# A nanobody against an HPt domain

A phenylalanine on one of the target's helices lay beneath the nanobody's CDR3 loop, offering an aromatic surface amid largely polar neighbors. The target was an HPt domain-containing protein from Candidatus Marinimicrobia. All structures here were modeled, and every effect on binding is a prediction drawn from them, not a measurement.

Target sequence: MTEDYLNDPEFIIIRREYLDDLRAKAPENLASAQAGNFEPVRTFGHNLKGNGTSFGFQRISELGADIEKAAIEGAQDILLDRLPKLIEFLGEVTL

Starting nanobody: EVQLVESGGGTVQPGGSLRLSCEVSGTDLFILSMGWDRQAPGKQRELVATIDFIGSINYADSVKGRFAISRDKDKNTVYLEMNNLKPEDTAVYYCDVPVILLSDFGHHRSWGQGTQVTVSS

Co-folded model of the target and the binder:
Amino acid sequence: MTEDYLNDPEFIIIRREYLDDLRAKAPENLASAQAGNFEPVRTFGHNLKGNGTSFGFQRISELGADIEKAAIEGAQDILLDRLPKLIEFLGEVTL
Amino acid sequence: EVQLVESGGGTVQPGGSLRLSCEVSGTDLFILSMGWDRQAPGKQRELVATIDFIGSINYADSVKGRFAISRDKDKNTVYLEMNNLKPEDTAVYYCDVPVILLSDFGHHRSWGQGTQVTVSS
């Protein structure tokens, strides 16, 4: 059994709120990427990269790094690959 | 807006003690960990100590047994008690606090302005 902060009851509530926020935002960011509007996607990627591991989700941070970089570079094809993978992961994770 | 206020630095003789403090303020903050970095002249910035939300502590090898980090959650304040200070502890010490904004889950990494610690013979 882990002794780390991820299982603290107060933090579990915040971790759920984080996941719900991402579940709402990820489809919006996919639509932005589809429309070629990369600026909000860059910010979304930045926040995923910085926060994912802190909330216990290294996969989110890894996808966030790819999303941020792709949005900076205008690599729409990468965004249209990575954002659905994020959505899939968010549907699989439970707290 | 996130603000950090550091205090407690100064000059002491070898073997002396100092207590650093850093108070973090802002609205809708969740602070997972708080810590201290230091940078001596001509050296790279190095991690000194961290304390996380549930009280788990990590120290650099060079300060183990001499430094003690603690946290006051009610004030969002972190402390570093530095005992048996050595000339090699001379550095600017920075409060290092990653902050999560609960309103939009924005990520911020905040450092203080730094406080000078000088250990001189």

Numbering runs sequentially along each chain, not by an antibody scheme. Each trial made one substitution in the template, meaning the best binder so far.

That phenylalanine was the target's Phe55, and at the start the binder's Ile100 and Phe105 both lay against it. Further along CDR3, His107 hydrogen-bonded to the target's Asn47, Gly50 and Asn51. CDR1 covered the target's Phe11 and Ile14, while CDR2 met a loop bearing Asp4, Tyr5 and Asp8.

## Around the target's Phe11 and Ile14

In silico, changing phenylalanine 30 to isoleucine lowered affinity. This CDR1 ring had rested on the target's Phe11 and Ile14, and the variant could not be placed reliably. Isoleucine is hydrophobic too, so the ring's size or flat shape probably mattered.

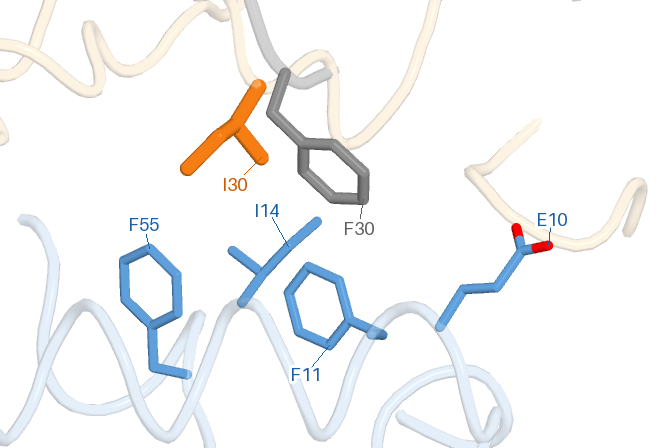
Phenylalanine 30 to isoleucine near Glu10, Phe11, Ile14 and Phe55, with the old side chain gray, the new one orange and target residues blue. These views use one predicted model apiece and draw its polar contacts as dashes; some don't hold up in repeat predictions, and the text doesn't count them.

Consider leucine 102 to tryptophan, in CDR3, which was predicted to hurt binding. Leucine had only grazed the target's Ile14, and no trustworthy complex emerged with tryptophan. So light a contact explained little, though the indole may have been too bulky.

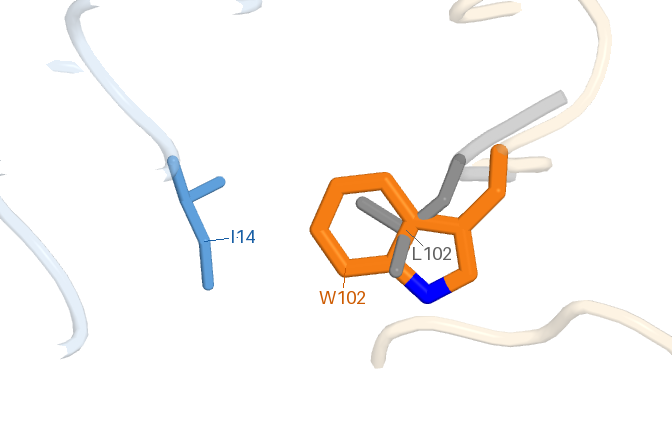
Leucine 102 to tryptophan, beside the target's Ile14.

When phenylalanine 30 was changed to asparagine, predicted binding went down. The binding mode was again uncertain. A small polar amide is a poor cover for the target's Phe11 and Ile14, and with the isoleucine result this suggested a need for a broad nonpolar face.

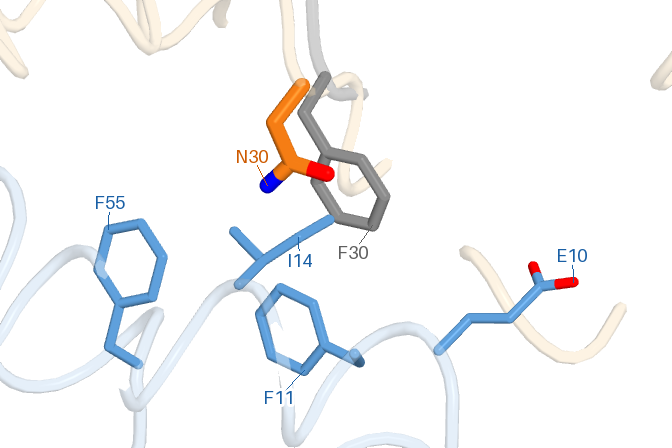
Phenylalanine 30 to asparagine, with the target's Glu10, Phe11, Ile14 and Phe55.

## The target's Phe55 and its N-terminal loop

In the models, changing phenylalanine 105 to threonine weakened binding. This CDR3 residue had lain against the target's Glu17, Tyr18, Asp21 and Phe55, with a backbone hydrogen bond to Asn51. The variant found no dependable position, plausibly because threonine was too short to span that surface.

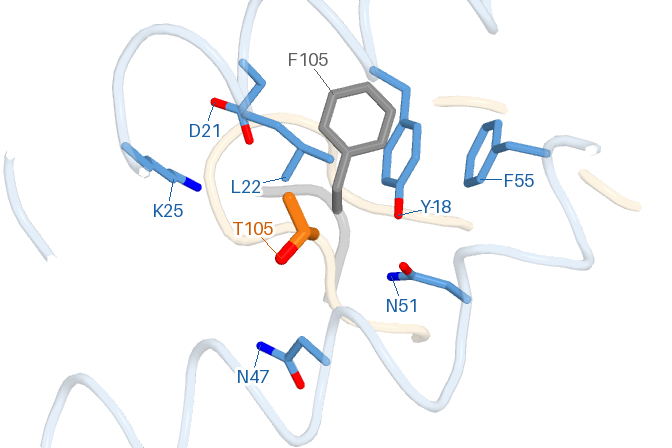
Phenylalanine 105 to threonine, among target residues including Tyr18, Asp21, Asn51 and Phe55.

Take isoleucine 54 to phenylalanine, in CDR2, which left predicted binding about the same. Isoleucine had touched the target's Asp4, Tyr5 and Asp8, whereas the ring met only Tyr5. The binder's Phe53 lost Tyr5 and Asp8, and its His107 gained a backbone hydrogen bond to the target's His46. The starting design remained the template.

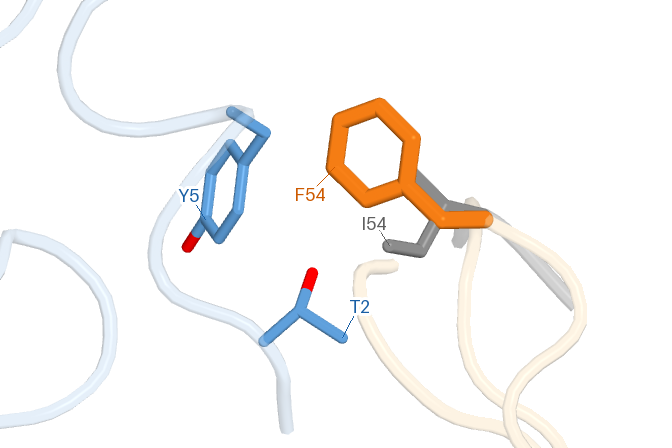
Isoleucine 54 to phenylalanine near the target's Thr2 and Tyr5, with the old binder laid onto the new pose.

With phenylalanine 105 changed to arginine, computed affinity fell. The target's Glu17 and Asp21 might seem to invite a positive charge, but no convincing complex formed. Since threonine had also fared badly, the ring's fit against the target's Tyr18 and Phe55 seemed to matter more than length or charge.

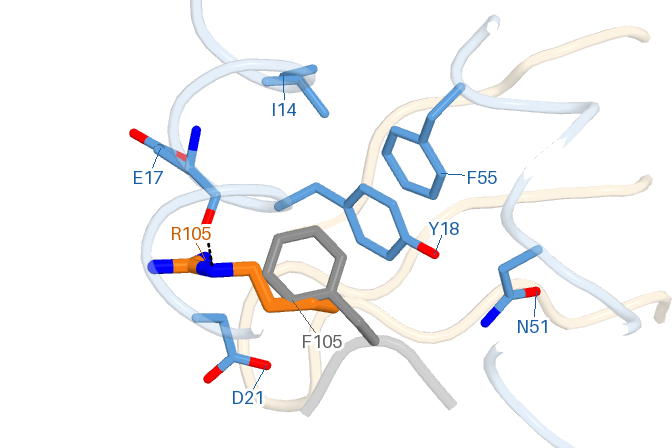
Phenylalanine 105 to arginine, with target residues including Glu17, Tyr18, Asp21 and Phe55.

In silico, changing isoleucine 100 to arginine reduced affinity. Isoleucine had sat against the target's Phe55, and the variant's placement was unreliable. A long, charged side chain would presumably be costly to bury in that nonpolar contact.

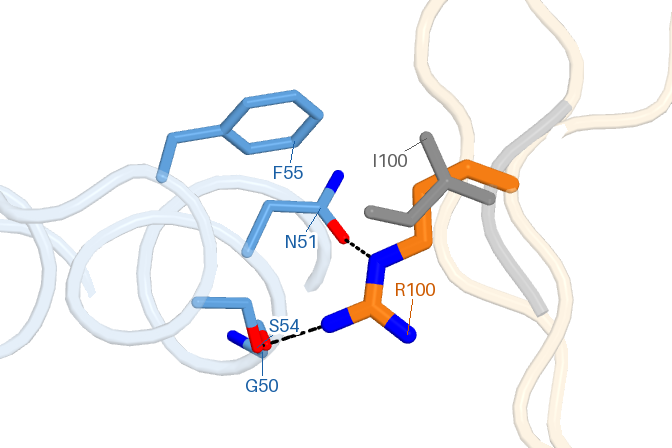
Isoleucine 100 to arginine, near the target's Gly50, Asn51, Ser54 and Phe55.

Now consider isoleucine 100 to tyrosine, which was expected to impair binding. A ring might in principle stack on the target's Phe55, yet the model settled on no credible arrangement. Tyrosine and arginine are both larger and more polar than isoleucine, so the position appeared to suit something compact and hydrophobic.

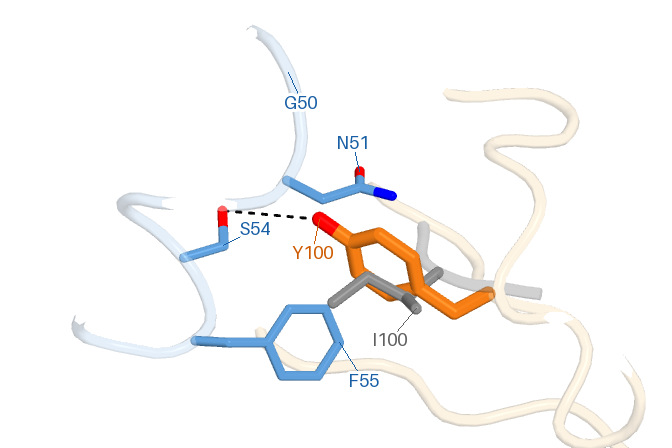
Isoleucine 100 to tyrosine, near the target's Gly50, Asn51, Ser54 and Phe55.

## CDR3 from the target's Lys25 to Asn51

When aspartate 104 was changed to tyrosine, predicted binding stayed roughly flat. Both residues made a backbone hydrogen bond with the target's Lys25, which probably explained why the side chain mattered so little. The binder's His107 added a backbone hydrogen bond to the target's His46 without evident benefit, and the template was unchanged.

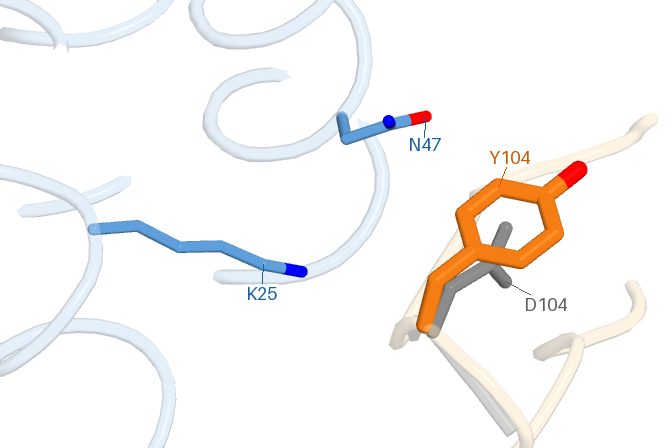
Aspartate 104 to tyrosine, with the target's Lys25 and Asn47.

In the models, changing glycine 106 to methionine raised affinity greatly. Glycine had only brushed the target's Asn47 and Asn51, whereas methionine lay against both, and the whole binder shifted. Framework Lys73 formed a salt bridge with the target's Glu10, Ile100 reached Phe11, and Leu102 settled onto Ile14. In exchange, the binder's Leu32 left the target's Tyr5 and Ser54, and Ile54 left Asp4.

The gain may therefore have come from reseating the interface as much as from the new side chain's own contacts. This variant became the template.

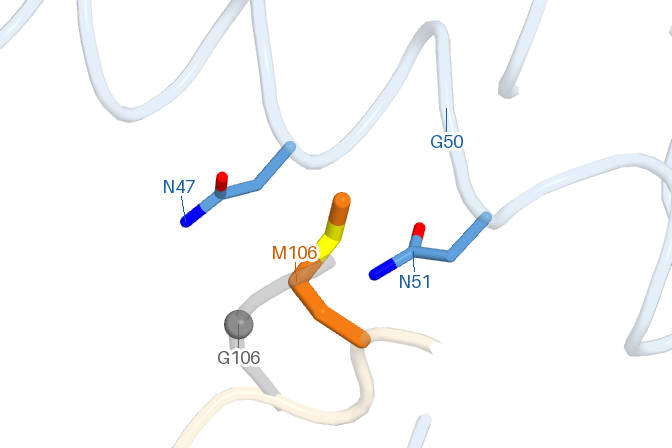
Glycine 106 to methionine, beside the target's Asn47, Gly50 and Asn51.

Take leucine 102 to isoleucine, which made little difference to predicted binding. Both isomers rested on the target's Ile14. Unlike tryptophan in the earlier template, isoleucine preserved the size of this side chain, which was probably enough. Leucine was retained.

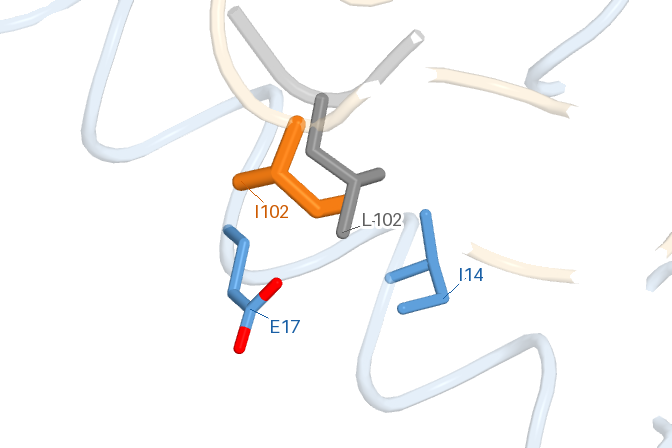
Leucine 102 to isoleucine, with the target's Ile14 and Glu17.

With leucine 101 changed to proline, computed affinity dropped steeply. Neither residue made lasting contact with the target, but the binder's Ile100 lost the target's Phe11, and Met106 lost Asn51. Proline restricts the backbone and removes an amide hydrogen, so it may have distorted CDR3.

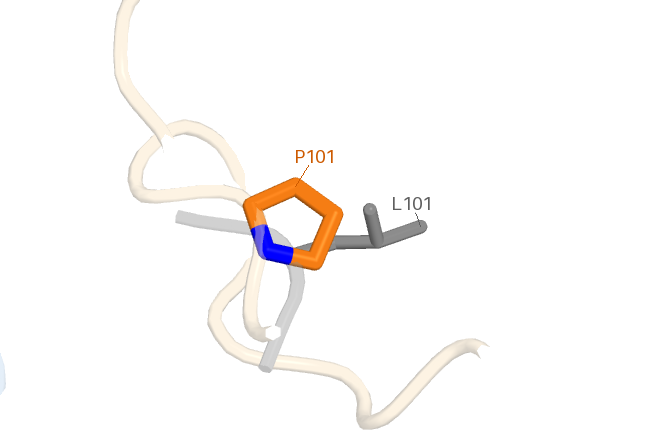
Leucine 101 to proline, with no target residue close enough to be drawn.

In silico, changing histidine 107 to serine weakened binding severely. In this template histidine only skimmed the target's Ser54, and serine skimmed Asn51 and Ser54, so direct contacts hardly explained the result. Elsewhere, the binder's Lys73 lost its salt bridge to the target's Glu10, and Met106 parted from Asn51. Histidine may have helped hold the loop, and hence the binder, in position.

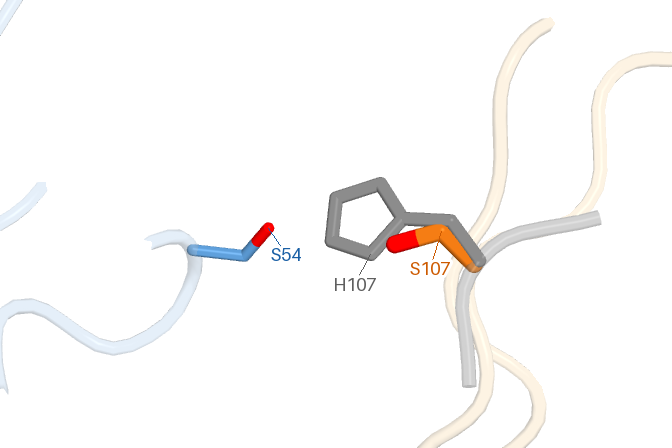
Histidine 107 to serine, next to the target's Ser54.

## Across CDR2 and CDR3

Consider isoleucine 54 to valine, which left expected binding essentially unchanged. Either side chain leaned on the target's Asp8. As with phenylalanine earlier, hydrophobic bulk seemed to count for little beside this acidic loop, and isoleucine stayed.

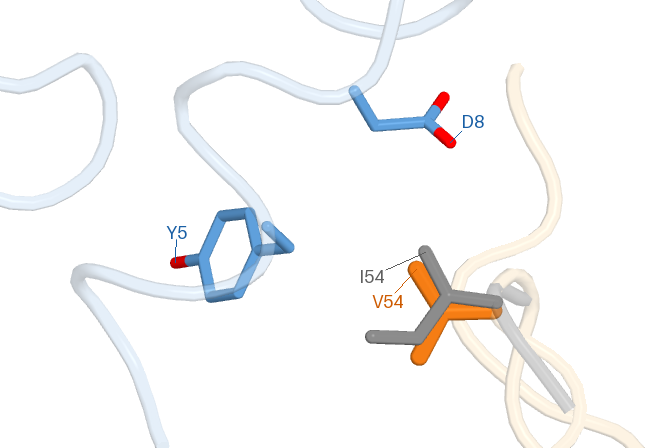
Isoleucine 54 to valine, with the target's Tyr5 and Asp8.

When serine 103 was changed to asparagine, predicted binding held about level. This CDR3 serine had lightly touched the target's Lys25, and asparagine had no consistent partner. The binder's Met106 again lost the target's Asn51, suggesting that this loss alone had not caused the two steep declines. The substitution was not carried forward.

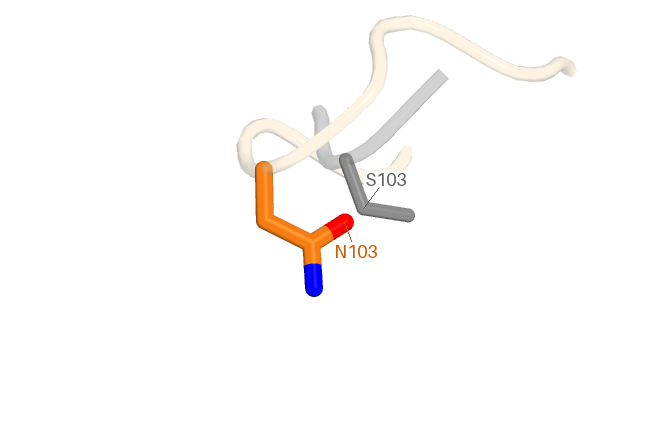
Serine 103 to asparagine, with no target residue near enough to be shown.

In the models, changing methionine 106 to glutamine scarcely altered affinity. Glutamine only grazed the target's Asn47 and Asn51, so methionine's closer fit was apparently dispensable. The advantage over glycine might instead have come from having a side chain of this length, or a less flexible backbone. Methionine remained in the template.

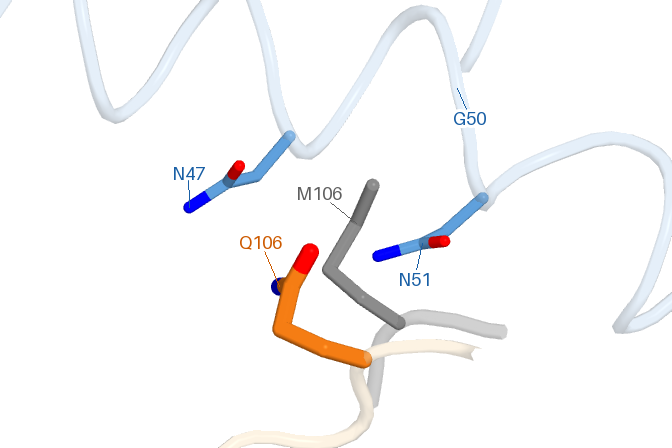
Methionine 106 to glutamine, beside the target's Asn47, Gly50 and Asn51.

Then take isoleucine 100 to glutamate, which was predicted to hurt binding badly. Isoleucine by now bridged the target's Phe11 and Phe55, and the variant could not be positioned with any certainty. Burying a carboxylate against those rings would be costly, consistent with the nonpolar preference that arginine and tyrosine had suggested.

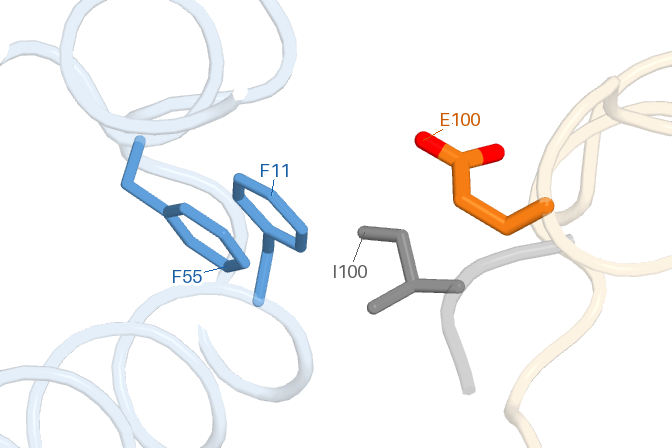
Isoleucine 100 to glutamate near the target's Phe11 and Phe55, with the variant laid onto the earlier design's pose.

With isoleucine 54 changed to arginine, predicted binding went up. Isoleucine had met only the target's Asp8, while arginine formed a salt bridge with Asp4 and lay along Tyr5 and Asp8. The binder's Leu32 regained the target's Tyr5, and Phe53 picked up Glu10. A long, positive side chain probably complemented this acidic loop as phenylalanine and valine could not. The substitution was kept.

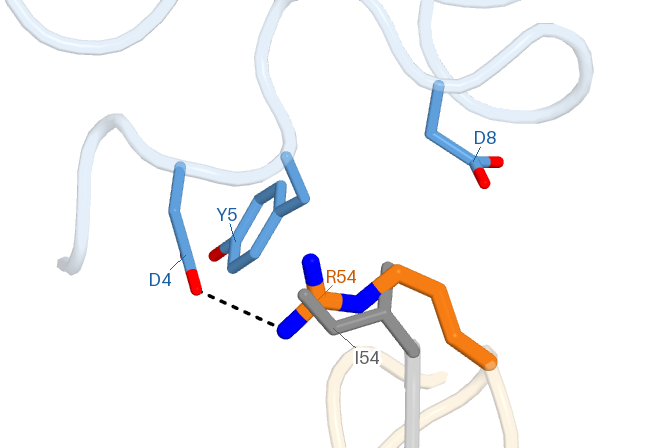
Isoleucine 54 to arginine, with the target's Asp4, Tyr5 and Asp8.

## What the target asks of a binder

The best design carried glycine 106 to methionine and isoleucine 54 to arginine. It was predicted to bind far better than the start, although its modeled interface was only moderately certain.

Final nanobody: EVQLVESGGGTVQPGGSLRLSCEVSGTDLFILSMGWDRQAPGKQRELVATIDFRGSINYADSVKGRFAISRDKDKNTVYLEMNNLKPEDTAVYYCDVPVILLSDFMHHRSWGQGTQVTVSS

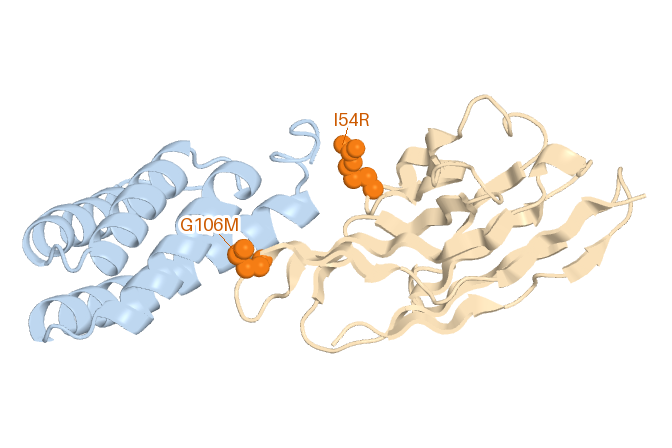
The whole final complex, with the target pale blue, the binder pale orange and the side chains that differ from the start as orange spheres.

The predictions favored a nonpolar center. The binder's Phe30 covered the target's Phe11 and Ile14, and Phe105 covered Tyr18 and Phe55, with both positions appearing to need their rings. Compact, hydrophobic Ile100 bridged the target's two phenylalanines, while leucine or isoleucine at binder position 102 served against Ile14.

At the acidic rim, the models favored positive charge, with the binder's Arg54 against the target's Asp4 and Lys73 against Glu10. The binder's Leu32 and Phe53 also rested on the target's Tyr5, though neither they nor Lys73 were varied. Near the target's Asn47, binder position 106 did best with methionine or glutamine, and positions 103 and 104 each tolerated the one change tried.

The predictions argued against giving up the rings at binder positions 30 and 105, putting charged or bulky polar residues at 100, or placing tryptophan at 102. They also disfavored proline at 101 and serine at 107, where residues that scarcely met the target appeared to support CDR3.